# Tuning a helical minibinder against a bacterial ParE-like toxin

The starting design was a 76-residue minibinder with three helices, set against a bacterial ParE-like toxin domain-containing protein.

Target sequence: MISHTTDRFRKALKELPDHIQHQAKVAFELWKKNPYHPSLRFKQIHSSKPIYSVRIGRGYRAIGVQEDEVMIWFWIGSHADYDKLITQI

Starting binder: EVEELEREFTRLRRRAERAEARAPRGSRRERRLEIIAAFAAVIADWVDEEAETPEGRRLLRRMLRRLARALRRAEQ

In silico complex, binder last:
């Protein structure tokens, strides 16, 4: 499965602490090799739509949508980042 | 406390998904409800990491209240 990121995802990633950026790199490299590695907690988070989450580290997750053979990562953040997003919805 | 918080976020996810299924296909309402459901599921996955401290539990309850409010607005 091929991994892509959106511009919004990449901008959000650069704003995270450096150690989280490193953990994200490690997590996505592991995901490419074995997406079912238990440390990733890779799972579908919508009952019918192909929307998934993956664990970047303690308190941080990324969200992607799968289209065919491609996973498109469109969100990454902590609880605080999600809190800001929810106020905009 | 941990299991109860996980259940509350799971209930919100299920409610958001039901409302999403009733929203007009392709609508802004459908998109908002989809996002609310996704975040409820993600936060449910966080609870075991965050609920160990009083600060984490307060954060999770604030997130629950805000998510529930967003869901109510999207359902109207």
């Amino acid at each position: 499965m091929i991994s892509h990121t959106t511009d919004r995802f990449r901008k959000a990633l650069k704003e995270l602490p450096d150690h989280i950026q490193h953990q994200a790199k490690v997590a996505f490299e592991l995901w490419k090799k074995n997406p079912y590695h238990p440390s990733l907690r890779f799972k579908q988070i919508h009952s019918s739509k192909p929307i998934y989450s993956v664990r970047i580290g303690r308190g941080y997750r990324a969200i992607g949508v799968q289209e065919d053979e491609v996973m498109i990562w469109f969100w990454i953040g902590s609880h605080a980042d999600y809190d800001k997003l929810i106020t905009q919805i | 406390e941990v299991e109860e918080l996980e259940r509350e976020f799971t209930r919100l996810r299920r409610r958001a998904e039901r409302a999403e299924a009733r929203a007009p296909r392709g609508s802004r309402r459908e998109r908002r409800l989809e996002i609310i459901a996704a975040f409820a599921a993600v936060i449910a996955d966080w609870v075991d990491e965050e609920a160990e401290t009083p600060e984490g539990r307060r954060l999770l309850r604030r997130m629950l209240r805000r998510l529930a409010r967003a869901l109510r607005r999207a359902e109207q």

The binder's second helix supplied most of the interface. Its F39, V42 and W46 packed against the target, while its D45, D48 and E49 met a basic patch formed by target R41, K43, R55, R58 and R61. The first helix lay beside the target loop holding H46 and S47, and the third beside target H79, Y82, D83 and I86.

All structures and binding changes here came from a computer model's assessment of each interface, and none was measured. Each candidate was built from and compared with the incumbent, the best design up to that point.

## 1. E34→M

E34→M was predicted to boost binding. In the second helix, glutamate had packed against target K49 and I51 and formed a salt bridge with the lysine. Methionine gave up the bridge but kept both packing contacts, which suggests that a nonpolar neighbor suited I51 better. The candidate became the incumbent.

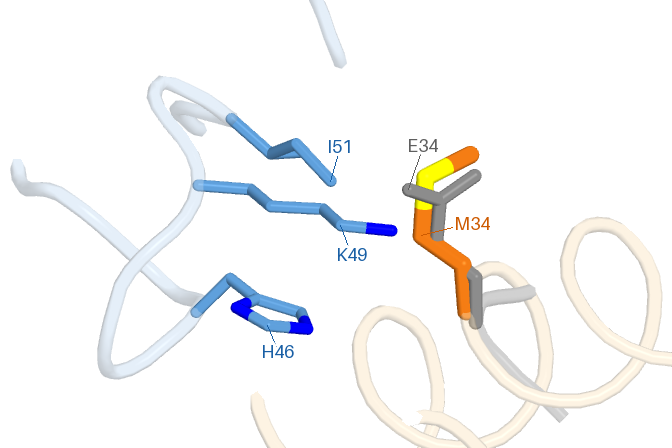
E34→M near target H46, K49 and I51, with the old side chain gray, the new one orange and target residues blue. Here and below, any dashes link polar atoms that lie close in one sampled model; the text goes by what most predictions agree on, which may be fewer bonds.

## 2. M34→L + R66→K

With M34→L + R66→K, predicted affinity was essentially unchanged. Leucine still packed against target I51, exchanging its contact with K49 for one with H46. In the third helix, lysine preserved arginine's salt bridge to target D83. Both replacements conserved the existing chemistry, and the incumbent stayed.

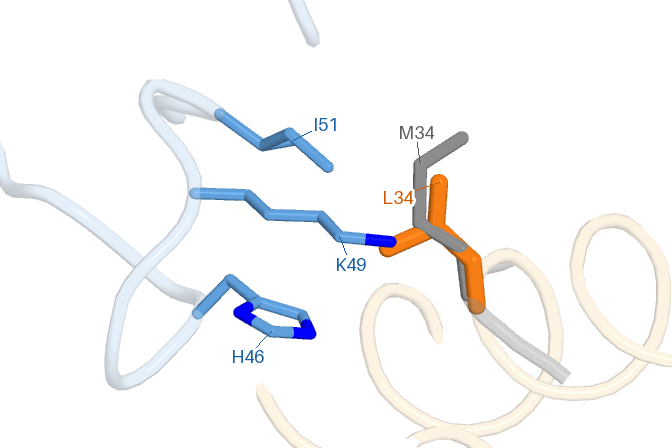
M34→L beside target H46, K49 and I51.

## 3. E49→F

The E49→F candidate was expected to be a weaker binder. Late in the second helix, glutamate had formed salt bridges with target R55 and R61 and hydrogen bonds with R58 and G59. Phenylalanine made no lasting contact, probably because an uncharged ring could not replace that polar network. Glutamate was kept.

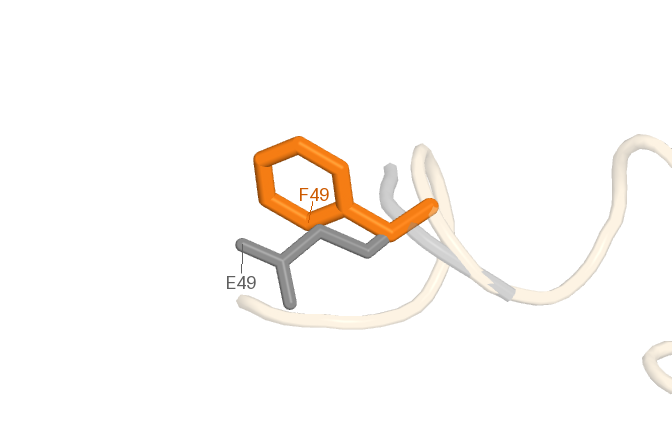
E49→F with the old binder laid onto the new pose, where no target residue was near enough to draw.

## 4. A38→V

Predicted affinity was higher with A38→V. Midway along the second helix, alanine had only grazed target I45, whereas valine packed against target I51 and I63. Its two extra carbons appear to have filled spare room between these hydrophobic side chains. The replacement was carried forward.

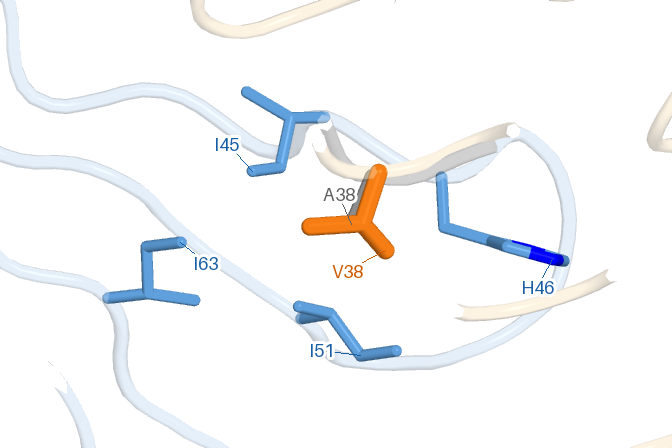
A38→V among target I45, H46, I51 and I63.

## 5. F39→V

F39→V, at the next position, was predicted to strengthen binding. Phenylalanine had packed against target I63, W75, Y82 and L85, while valine instead contacted I86. Binder V42 gained packing on target Y82 as binder I43 lost it. These shifts did not clearly explain the improvement, but the candidate became the incumbent.

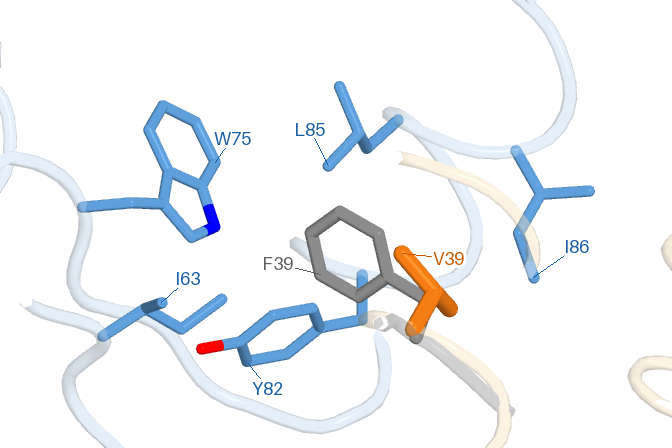
F39→V with target I63, W75, Y82, L85 and I86.

## 6. R13→Q

R13→Q left predicted affinity about level. This first-helix arginine had packed against target I45 and hydrogen-bonded to its backbone. Glutamine lost the packing but kept the bond, so the positive charge seemed dispensable. The replacement was not adopted.

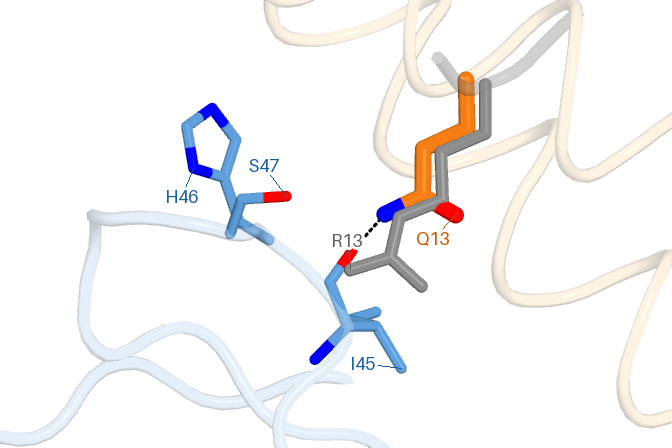
R13→Q beside target I45, H46 and S47.

## 7. M63→L

M63→L was predicted to diminish binding sharply. From the third helix, methionine had packed against target Y82 and D83, but leucine reached only D83. Binder R13 and E20 also lost contacts with the target loop. The shorter, branched side chain may have fitted poorly beside the tyrosine and disturbed the wider interface. Methionine stayed.

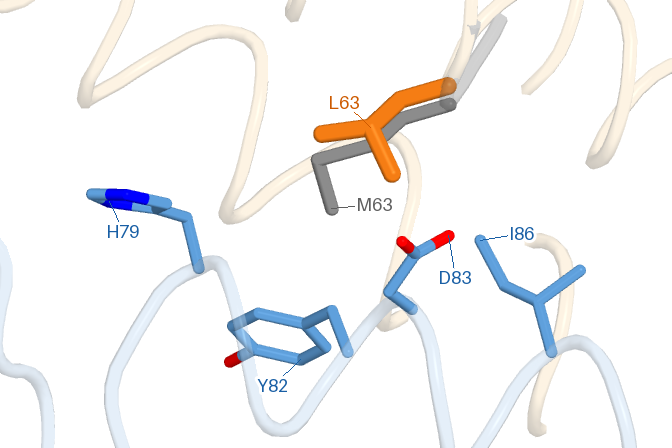
M63→L near target H79, Y82, D83 and I86.

## 8. L67→F

Predicted affinity was lower for L67→F, a turn further along the third helix. Both side chains packed against target I86, so the larger ring gained no partner. Elsewhere, the backbone of binder D45 lost a hydrogen bond to target R61. The contacts offered little explanation, and the candidate was set aside.

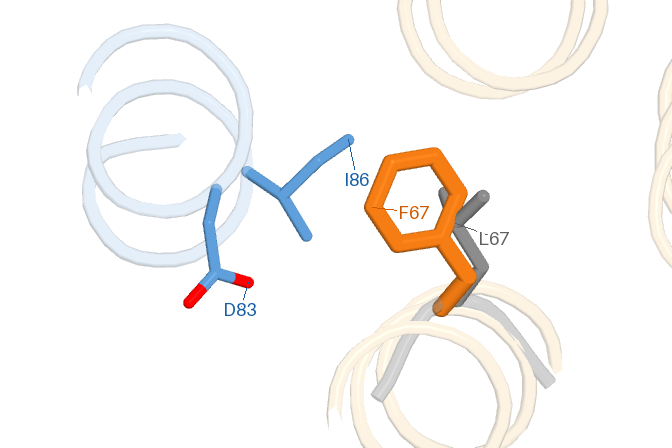
L67→F next to target D83 and I86.

## 9. D45→E

D45→E was expected to give a much weaker binder. In the second helix, aspartate had formed salt bridges with target K43 and R61, and its backbone had hydrogen-bonded to R41 and R61. Glutamate retained only K43 as a partner. Since the charge was the same, the extra methylene probably put the carboxylate out of register. Aspartate was retained.

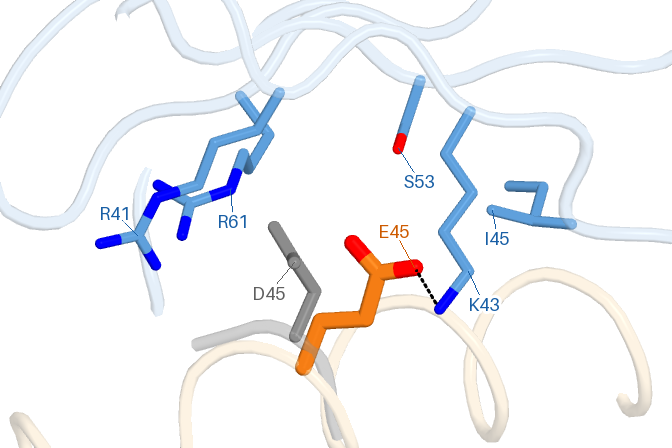
D45→E amid target R41, K43, I45, S53 and R61.

## 10. E52→L

Predicted affinity hardly moved with E52→L. Glutamate, in the loop after the second helix, had formed a salt bridge with target R58, and leucine found no stable partner. This peripheral charge pair apparently contributed little. The incumbent was unchanged.

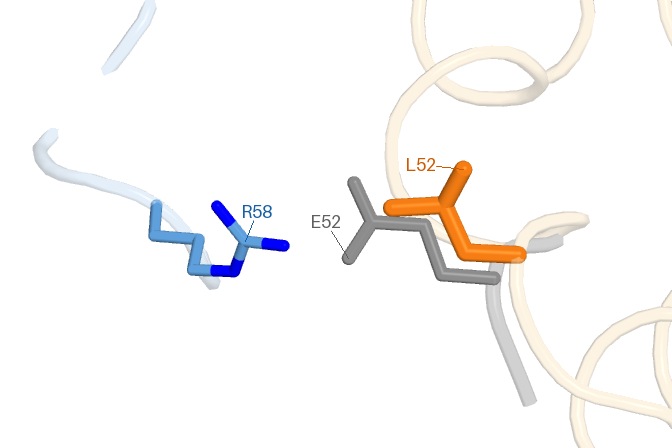
E52→L near target R58.

## 11. F9→L + R13→Q

Together, F9→L + R13→Q were predicted to boost binding. Both lay in the first helix. Neither residue at position 9 steadily touched the target, and glutamine again kept the hydrogen bond to the backbone of target I45. Because R13→Q alone had been neutral on this same incumbent, the gain presumably required F9→L, perhaps through a change in the binder's own packing. Both were carried forward.

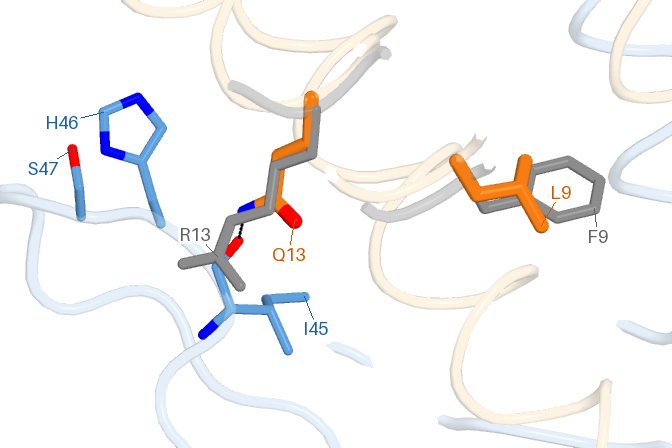
F9→L + R13→Q with target I45, H46 and S47.

## 12. D48→S + E49→L

Predicted affinity was far lower with D48→S + E49→L. Serine lost aspartate's salt bridge to target R41. Leucine merely brushed target R55, where glutamate had bridged both R55 and R61. Removing two second-helix acids likely left the basic patch short of partners, though their separate effects could not be resolved. Neither replacement was kept.

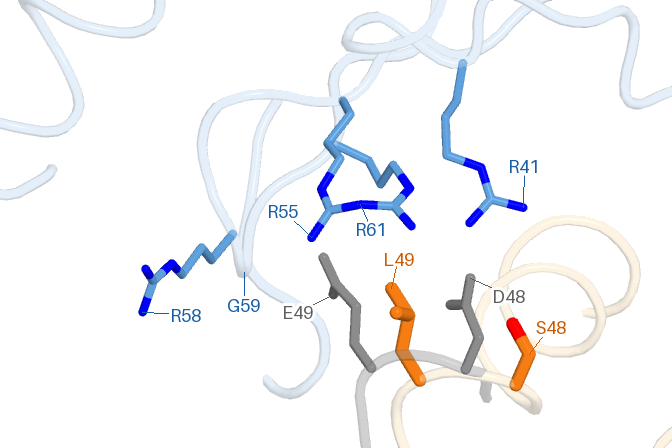
D48→S + E49→L facing target R41, R55, R58, G59 and R61.

## 13. E49→M + E50→R

The E49→M + E50→R candidate was expected to be a far weaker binder. Methionine held none of the glutamate's contacts with the target arginines. Next door, R50 kept the packing against target H79 and added a hydrogen bond to it. The loss fitted a need for acid at position 49, although a new positive charge near the basic patch may also have hurt. The incumbent stayed.

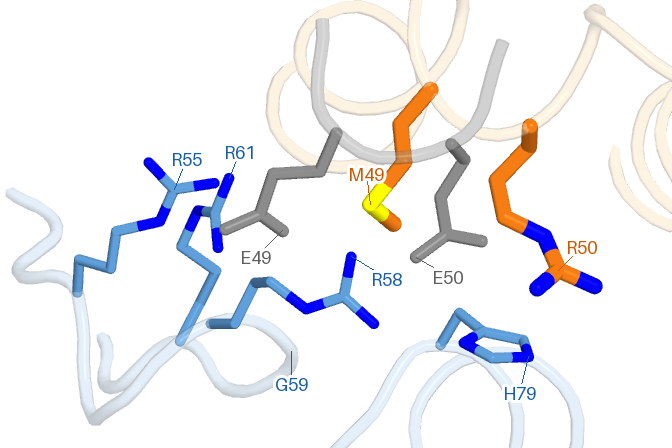
E49→M + E50→R with target R55, R58, G59, R61 and H79.

## 14. E49→A

E49→A was predicted to diminish binding greatly. The complex could not be modelled reliably, so no new contacts could be read. Alanine added no bulk, which points to the missing carboxylate, and its bridges to target R55 and R61, as the likely cause. Glutamate remained.

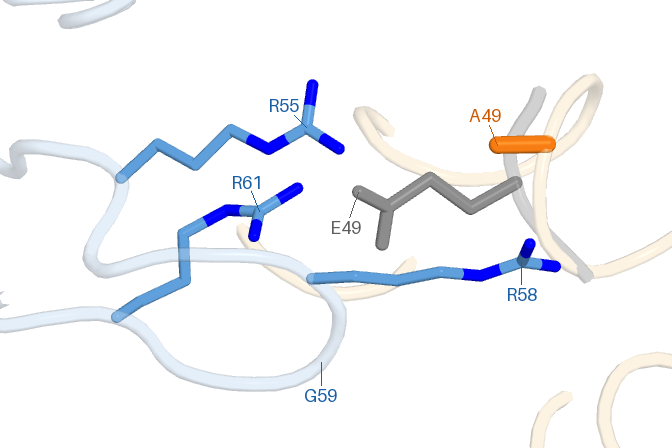
E49→A laid onto the earlier design's pose, beside target R55, R58, G59 and R61.

## 15. E49→V + R62→N

For E49→V + R62→N, predicted affinity was much lower, and the binder's placement was again uncertain. Valine removed the acid facing the target arginines. Asparagine removed a third-helix charge that had paired with target D83, but its share of the loss was unknown. The pair was discarded.

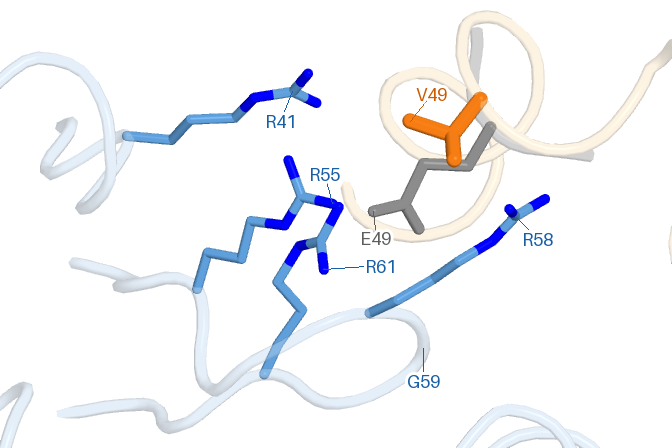
E49→V laid onto the earlier design's pose, near target R41, R55, R58, G59 and R61.

## 16. L12→I + V39→F

L12→I + V39→F was expected to make a stronger binder. Position 12, in the first helix, had no persistent target contact before or after. At position 39, valine had packed against target Y82 and I86, and the returning phenylalanine regained I63, W75 and L85 while keeping Y82. Broader packing may have helped, but valine had been preferred earlier, so neither replacement could take sole credit. The candidate became the incumbent.

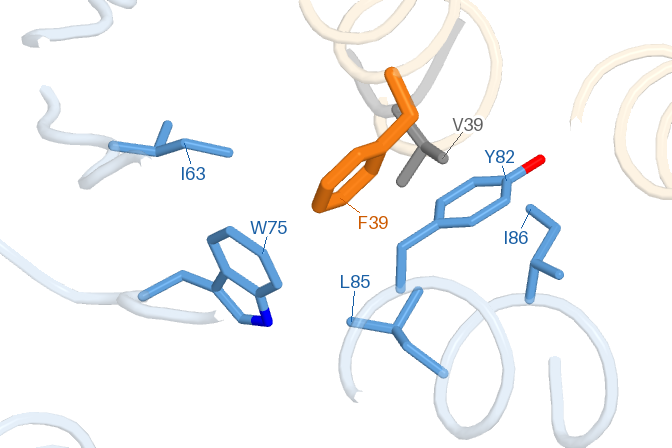
V39→F among target I63, W75, Y82, L85 and I86.

## 17. F39→I

F39→I was predicted to diminish binding severely. Isoleucine packed against target L85 and I86 but lost I63, W75 and Y82. Those losses may have mattered here, yet the similar replacement with valine had once been favorable, so the preference probably depended on the rest of the binder. Phenylalanine was kept.

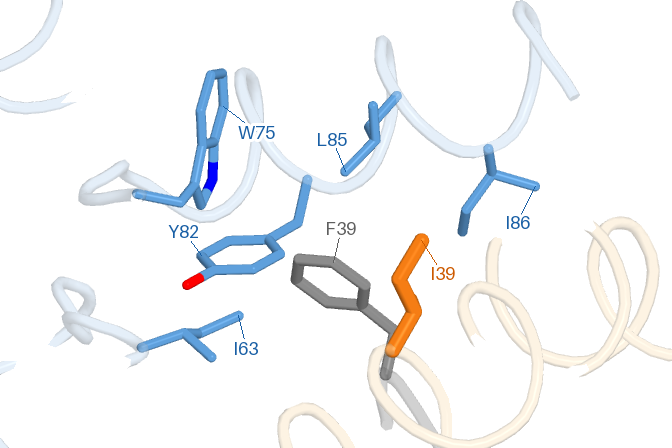
F39→I beside target I63, W75, Y82, L85 and I86.

## The resulting design

Candidate 16 was the best overall, carrying F9→L + L12→I + R13→Q + E34→M + A38→V, with position 39 back at its original phenylalanine. Its interface was modelled with confidence, and its predicted affinity was far higher than that of the starting design.

Final binder: EVEELERELTRIQRRAERAEARAPRGSRRERRLMIIAVFAAVIADWVDEEAETPEGRRLLRRMLRRLARALRRAEQ

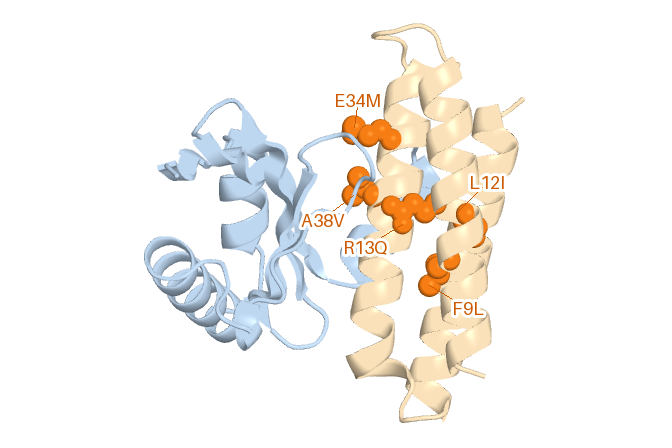
The final complex, with the target pale blue, the binder pale orange and side chains that differ from the start shown as orange spheres.

## What the predictions favored against this target

The predictions favored precisely placed acids on the binder's second helix: a short aspartate at position 45 for target K43 and R61, and glutamate at 49 for R55 and R61. Every candidate lacking E49 had lower predicted affinity. The loop acid at 52 was dispensable.

Nonpolar side chains suited the neighboring surface, with methionine or possibly leucine at binder position 34 and valine at 38 covering target I51. Phenylalanine at 39 served the final design against target I63, W75, Y82 and L85, although valine had suited an earlier one. In the third helix, the model preferred methionine at 63 beside target Y82 and leucine at 67 beside I86. Position 13 accepted either arginine or glutamine as a hydrogen-bond partner for the target backbone.

The changes to avoid were neutralizing binder E49, lengthening D45, enlarging L67 to phenylalanine and, despite their conservative look, placing leucine at 63 or isoleucine at 39.